# Nanobody design review: TsaE

The target was the bacterial tRNA threonylcarbamoyladenosine biosynthesis protein TsaE.

Target sequence: MSTRTEISSVSPEETEAAGERLGRALRPGAVVALTGELGAGKTCFIQGLVRGLGAAVRATSPTFVLVNQYKGRVPIHHVDAYRTQSLTEMIDLGLLELMSGEGVTLIEWADKLRSLLPPDAIHVSIRGVGDEPRQITIHLS

Starting nanobody, numbered sequentially along the chain: DVQLQASGGGSVQAGGSLRLSCVASQNILDFYQAGWYRQVPGSQRERVALILGDFTFRAGSVEGRFTISRDNAKNSIYLQMNNLKPEDSAVYYCRAYSYKYYWGQGTQVTVSS

Here is the predicted structure of the unmutated complex.
Amino acid sequence: MSTRTEISSVSPEETEAAGERLGRALRPGAVVALTGELGAGKTCFIQGLVRGLGAAVRATSPTFVLVNQYKGRVPIHHVDAYRTQSLTEMIDLGLLELMSGEGVTLIEWADKLRSLLPPDAIHVSIRGVGDEPRQITIHLS
Amino acid sequence: DVQLQASGGGSVQAGGSLRLSCVASQNILDFYQAGWYRQVPGSQRERVALILGDFTFRAGSVEGRFTISRDNAKNSIYLQMNNLKPEDSAVYYCRAYSYKYYWGQGTQVTVSS
């Protein structure tokens, strides 16, 4: 049985604002799993999430280590699974330990990691590309 | 300590309505999450509705029938239950999260055919 809500966004600013609204409500230990096509706005939504969690710095996509760290009201683990080769790689990175801690874990391209996600993960799907509106679905398992 | 007091349960015929209330002993704006769960004997509690910040969520089985809301002036969270069905019969619990999870005592909802 699932619980969901939908948001229409007509701009990057609205997508970021939706992320910020959710970020203000995240408890320590929350996991947010994002899916959507390239260019749909996952990183934009995460920029909102990180600001809503109270971080002073602007989020950017992780580069060499697959994980960026920020500090808000709790530690923030920003994971990008786009380039991951296997579930084993993410387990070796310590993803399970990050998700079980008191920080908030934000995962881009999370569909590759579905079997590793905790049952209480918050799922965010963003549909739309180019100049078209985005449809943002927030789903609770 | 935070105390949550749930009320508003009762017996109603199928198709009827009830409104559950959950009054908190501290300001509900201090909660990150608040919601309603239900439990049938022998089953796990299931989430029925949730407020997460200013987002609201409802289980698919109650979509279009139940509405969660809050009233900050009364420090209360409500579950408006319309078009009740016998399968909605359960003990309903409110839950909130601030520093940790807090549960209210249950209120029985019984829907007869």

All structures and effects described here were computed, and remain predictions unverified by measurement.

## p.Gly53Met

The first variant put a long, flexible side chain on Gly53 in the binder's CDR2, which had only grazed target Ala25. The p.Gly53Met edit was predicted to compromise affinity severely. No reliable binding pose emerged, so there were no new contacts to read. The loop may have needed glycine's small size or backbone freedom. The starting design remained the template, the best design so far.

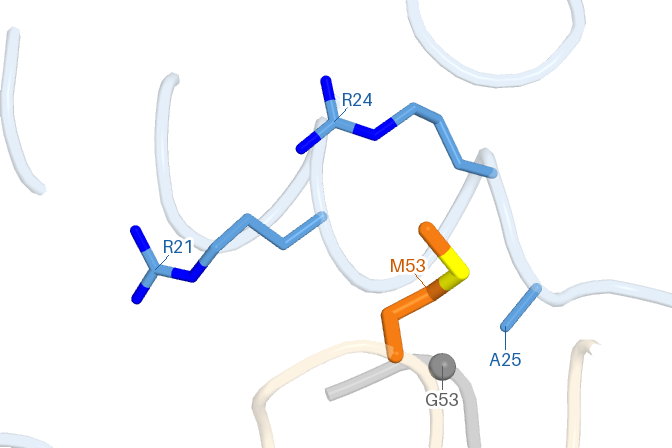
The p.Gly53Met site, with the old residue in gray, the new side chain in orange and target Arg21, Arg24 and Ala25 in blue. Each close-up shows one of several predicted models, with close polar atoms joined by dashes; a bond that most other predictions lack is treated as absent in the text.

## p.Gly53Val

The same binder glycine, at the edge of target Ala25, became a short, branched valine. Predicted binding moved sharply downward, and the template stayed. Again the nanobody could not be placed with confidence. Since two differently shaped side chains had failed, a need for glycine's compactness or flexibility seemed plausible.

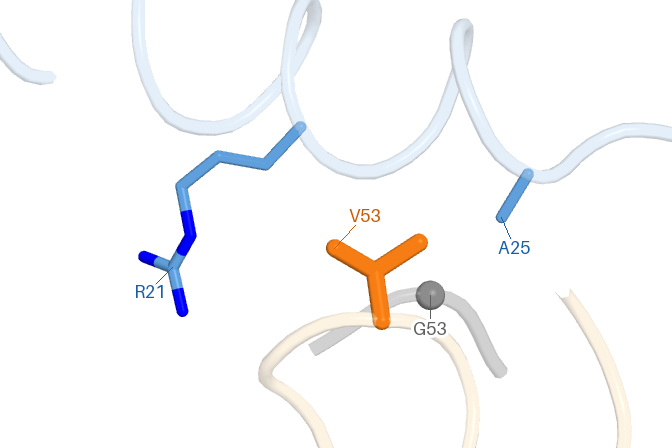
The p.Gly53Val variant laid onto the template's pose, near target Arg21 and Ala25.

## p.Ser98Asp

Binder Ser98, in CDR3, had no lasting contact with the target and was changed to aspartate. For p.Ser98Asp, the model expected binding to rise substantially, and this variant became the template.

Asp98 formed a salt bridge with target Arg27, probably the source of the gain, since a carboxylate complements arginine's positive charge as a neutral serine cannot. Elsewhere, binder Tyr32 shifted from target Ala25 to Leu26, binder Arg47 settled against target Thr3, and binder Thr56 gained a backbone hydrogen bond with target Thr5. Binder Leu52 drew away from target Leu22 and Ala25.

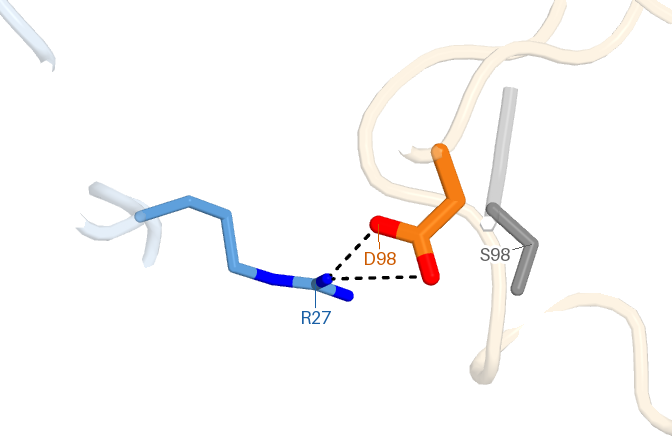
The p.Ser98Asp edit beside target Arg27, with the old binder laid onto the new pose.

## p.Arg58Tyr

Tyrosine replaced binder Arg58, a CDR2 residue whose backbone was hydrogen-bonded to that of target Arg4. The computed call for p.Arg58Tyr was that binding was far down, so the edit was dropped.

Tyr58 only brushed target Thr3 and Arg4, and the bridge from binder Asp98 to target Arg27 disappeared. New packing of binder Tyr32 and Leu52 against target Ala25, and of binder Arg47 against target Leu140, did not compensate. A rigid, neutral ring may have suited this strand edge less well than a flexible, charged chain.

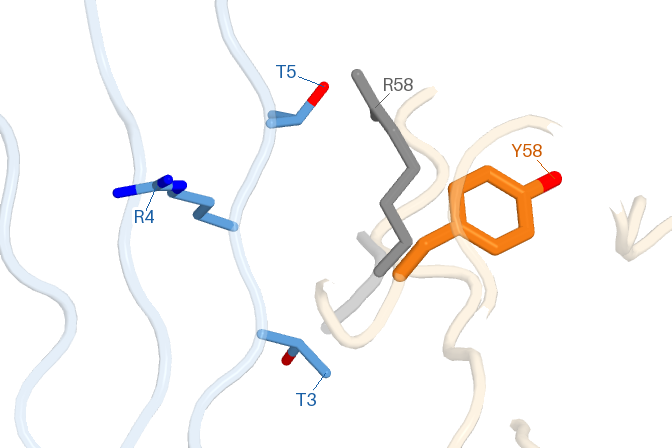
The p.Arg58Tyr edit alongside target Thr3, Arg4 and Thr5.

## p.Phe31Ile

Binder Phe31, in CDR1, lay in faint contact with target Arg27 and was exchanged for isoleucine. Incorporating p.Phe31Ile was predicted to reduce affinity greatly, and the template was kept.

Ile31 made no persistent contact. Binder Asp98 lost its salt bridge and binder Tyr32 left target Leu26, while binder Tyr97 met target Arg27 and binder Leu52 returned to target Leu22 and Ala25. The phenyl ring may have helped organize the neighboring loops despite its slight direct contact.

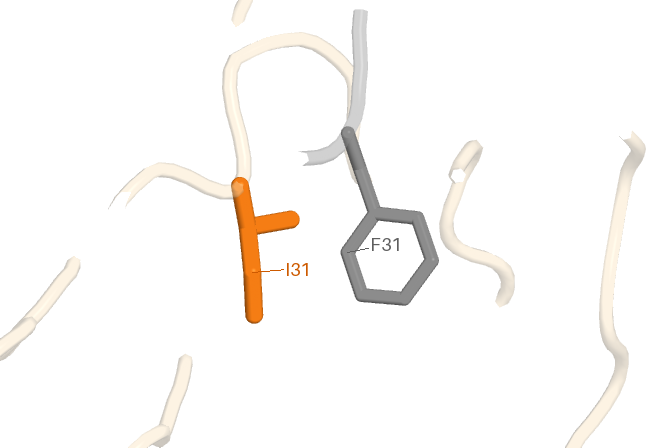
The p.Phe31Ile edit, with the old binder laid onto the new pose and no target residue near enough to draw.

## p.Tyr99Asn

Binder Tyr99, a CDR3 residue without a stable target contact, became the smaller, polar asparagine. The edit boosted predicted affinity and joined Asp98 in the template. Asn99 did not engage the target either, and binder Tyr32 lost its packing against target Leu26. The contacts did not explain the gain, although asparagine's ease in turns might have helped the loop.

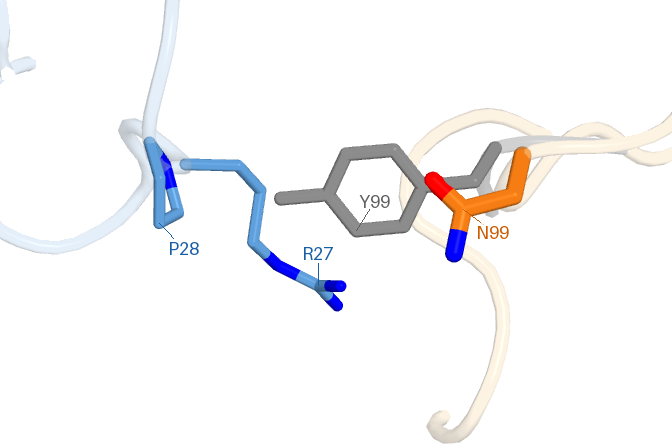
The p.Tyr99Asn edit with target Arg27 and Pro28.

## p.Arg58Tyr on the Asn99 template

Binder Arg58, still paired backbone to backbone with target Arg4, was changed to tyrosine in the updated template. The direction of modelled binding was steeply downward, and arginine was retained.

This time the backbone bond survived. Binder Leu52 gained packing with target Ala25, as did binder Asp54 with target Arg21, while binder Glu46 lost touch with target Met1. A broken backbone bond therefore could not account for both tyrosine results, which suggested a role for the arginine side chain that the contacts did not reveal.

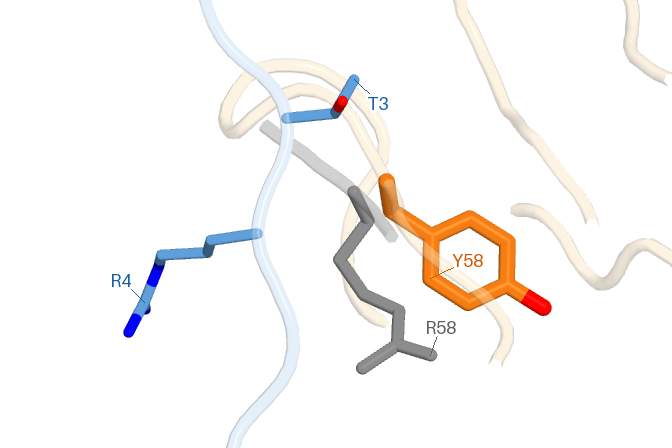
The p.Arg58Tyr edit next to target Thr3 and Arg4.

## p.Phe31Tyr

This variant added a hydroxyl to binder Phe31, the ring that skimmed target Arg27. For p.Phe31Tyr, the model expected binding to fall, and the template was unchanged. Tyr31 skimmed the same arginine, leaving no visible cause. The penalty was milder than isoleucine's had been on the earlier template, consistent with a preference for an aromatic ring, ideally one without a polar tip.

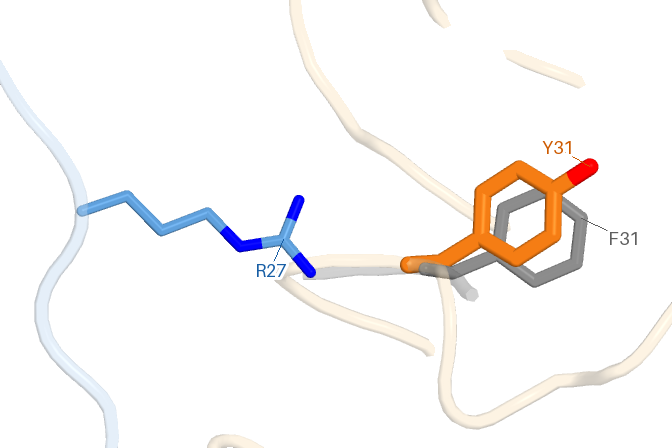
The p.Phe31Tyr edit near target Arg27.

## p.Tyr101Asp

Aspartate replaced binder Tyr101 in CDR3. That tyrosine had hydrogen-bonded to target Arg27 in the starting design but had no regular partner in the current template. The prediction for p.Tyr101Asp was that binding was up, and the edit was carried forward with Asp98 and Asn99.

Asp101 also lacked a steady contact, so the reason was uncertain. Additional negative charge on CDR3 might have favored the region around target Arg27 from a distance.

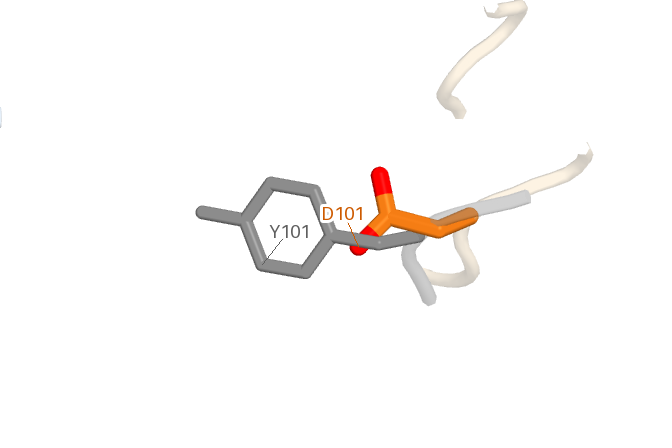
The p.Tyr101Asp edit, with no target residue close enough to be shown.

## p.Phe57Trp

Binder Phe57, in CDR2, rested against target Thr3, Arg4, Thr5, Ile138 and Leu140, and was enlarged to tryptophan. Incorporating p.Phe57Trp was expected to reduce affinity drastically, so phenylalanine stayed. The variant yielded no trustworthy pose. The larger indole probably did not fit the strand surface that had accommodated a phenyl ring.

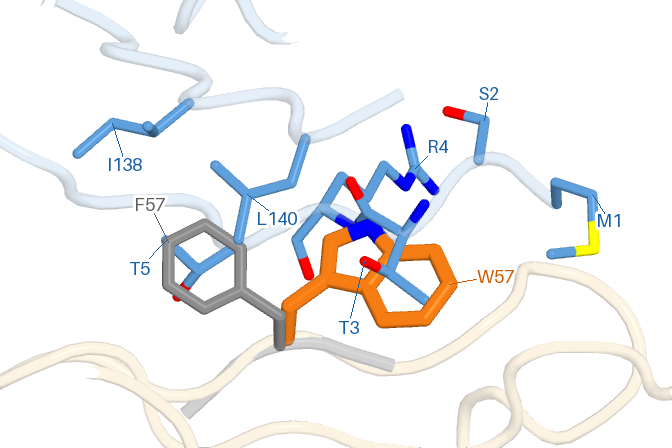
The p.Phe57Trp variant laid onto the template's pose, among target residues including Thr3, Arg4, Thr5, Ile138 and Leu140.

## p.Tyr32Phe

Binder Tyr32, in CDR1, leaned on target Arg27, and this edit removed only its hydroxyl. In the model, p.Tyr32Phe heavily compromised affinity, and it was not adopted. Phe32 kept the same packing, and no other contact changed. The hydroxyl may have supported the binder's own loop structure, but the interface offered no explanation.

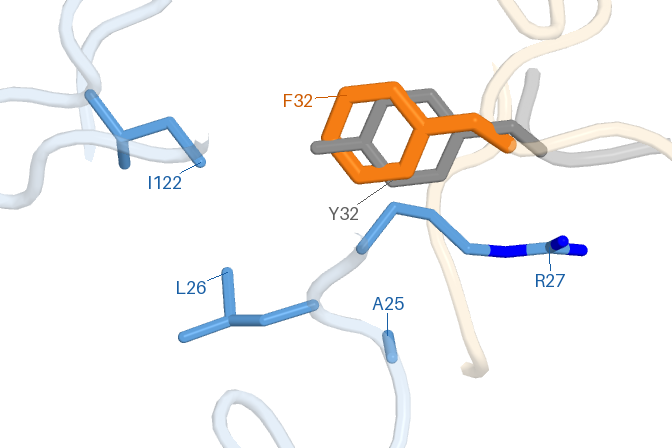
The p.Tyr32Phe edit with target Ala25, Leu26, Arg27 and Ile122.

## p.Leu50Met

Binder Leu50, in CDR2, sat against target Leu140 and was replaced by methionine. Predicted binding showed no clear movement in either direction, and the template kept leucine.

Met50 made only glancing contact with target Thr3 and Leu140. Binder Asp30 gained a backbone hydrogen bond with target Arg27 and binder Tyr32 reached target Leu26, while binder Arg47 lost its hydrogen bond to target Thr3. These changes may have offset one another, with either hydrophobic side chain serving adequately.

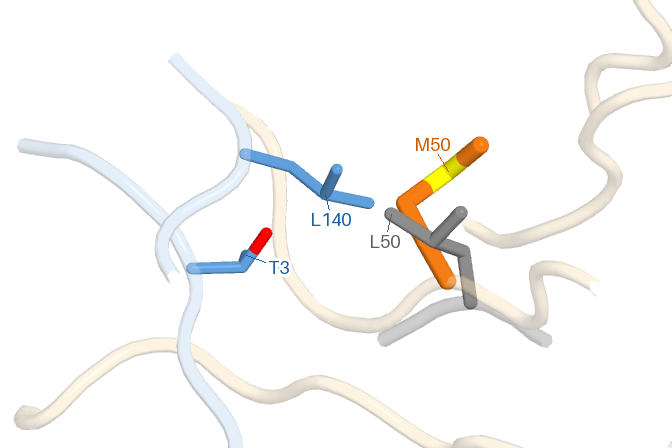
The p.Leu50Met edit beside target Thr3 and Leu140.

## p.Asp98Gly

Binder Asp98, the salt-bridge partner of target Arg27, was cut back to glycine. The model expected binding to fall with this edit, and aspartate was kept. Gly98 had no sustained target contact, although binder Tyr97 now lay against target Arg27 and binder Tyr32 against target Pro28. Together with the serine comparison, this supported the inference that the charge pair mattered more than the substitute packing.

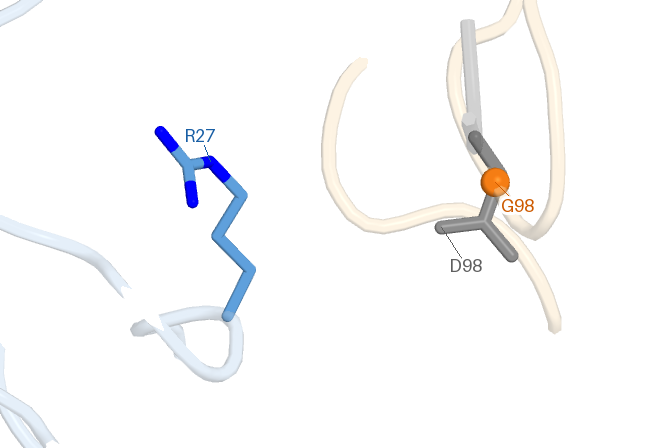
The p.Asp98Gly edit with target Arg27.

## p.Tyr32Ala

Alanine replaced binder Tyr32, removing the whole ring from a residue that packed against target Arg27. The computed verdict on p.Tyr32Ala was that binding was down, and the template stood. Ala32 still touched that arginine, so simply keeping the contact was apparently not enough. The contacts did not show why removing the ring cost less than removing only its hydroxyl.

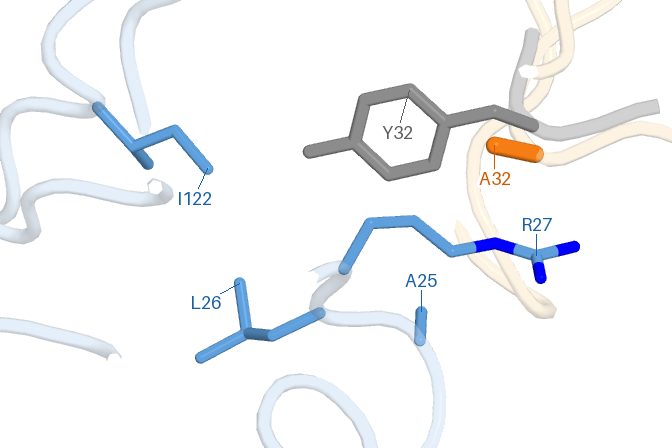
The p.Tyr32Ala edit near target Ala25, Leu26, Arg27 and Ile122.

## p.Phe57Asn

Binder Phe57, which spanned target Thr3, Arg4, Thr5, Ile138 and Leu140, became a small, polar asparagine. Introducing p.Phe57Asn was predicted to reduce affinity markedly, and the edit was set aside.

Asn57 retained packing with target Thr3, Arg4 and Leu140, and hydrogen-bonded to target Thr5 and the backbones of Arg4 and Leu140, but no longer reached Ile138. Binder Arg47 lost its hold on target Thr3 and the Leu140 backbone, while binder Tyr32 gained contact with target Leu26. The new hydrogen bonds probably could not repay the lost nonpolar burial and the disruption of binder Arg47.

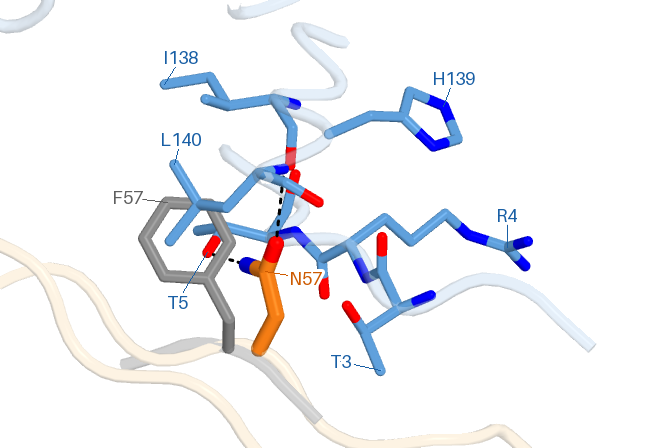
The p.Phe57Asn edit among target Thr3, Arg4, Thr5, Ile138, His139 and Leu140.

## p.Tyr32Lys

Binder Tyr32, lying against target Arg27, was changed to a positively charged lysine. The edit strongly compromised predicted affinity, and tyrosine remained.

Lys32 kept that packing and added a hydrogen bond to the backbone of target Pro28. Binder Arg47 exchanged its hydrogen bonds to target Thr3 and Leu140 for packing against Ser141, and binder Leu52 met target Ala25. Repulsion from target Arg27 may have contributed, but the neutral replacements had also done poorly, suggesting a need for tyrosine itself.

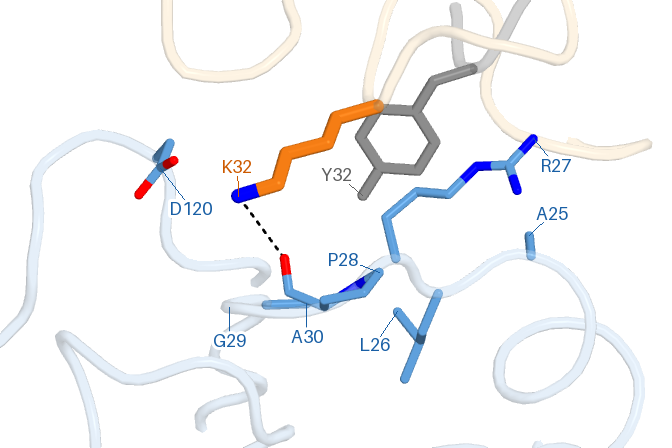
The p.Tyr32Lys edit with nearby target residues, including Leu26, Arg27, Pro28 and Asp120.

## The design carrying p.Ser98Asp, p.Tyr99Asn and p.Tyr101Asp

The best design overall combined these CDR3 edits. Its interface was modelled with confidence, and its predicted binding was far better than that of the starting nanobody.

Final sequence: DVQLQASGGGSVQAGGSLRLSCVASQNILDFYQAGWYRQVPGSQRERVALILGDFTFRAGSVEGRFTISRDNAKNSIYLQMNNLKPEDSAVYYCRAYDNKDYWGQGTQVTVSS

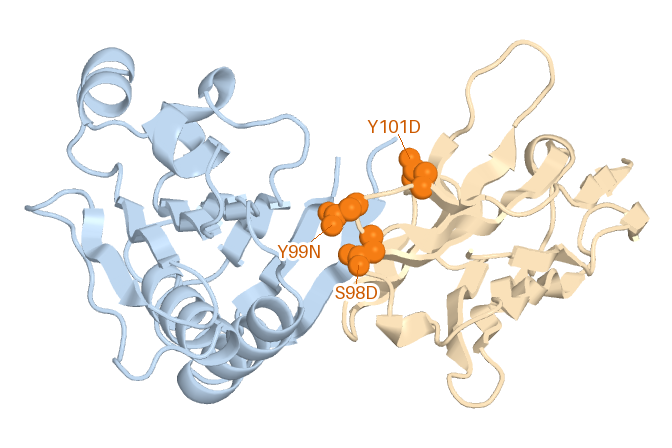
The whole final complex, with the target in pale blue, the binder in pale orange and the side chains that differ from the start as orange spheres.

## What the predictions favored against TsaE

The predictions favored a hydrophobic CDR2 face bordered by polar contacts. Binder Phe57 covered the target strands around Thr3, Thr5, Ile138 and Leu140, and binder Leu50 and Leu52 also met Leu140, with methionine tolerated at position 50. Binder Phe55 lay against target Thr5, Ile7, Arg21, Leu22 and Ile138. Around these, binder Asp54 paired with target Arg21, binder Arg47 hydrogen-bonded to target Thr3 and the Leu140 backbone, and binder Thr56 and Arg58 made backbone hydrogen bonds with target Thr5 and Arg4, respectively. Binder positions 47, 52, 54, 55 and 56 were never edited, so their preferences remained open.

At target Arg27, the model favored an aspartate at binder position 98 for the salt bridge and a tyrosine at position 32 alongside it. It also preferred Asn99 and Asp101 to the binder's original tyrosines, though neither held a direct contact.

The predictions argued against adding bulk at binder Gly53, making Phe57 larger or small and polar, putting tyrosine at 58, removing the charge at 98, or replacing Phe31 or Tyr32, even with their closest aromatic relatives.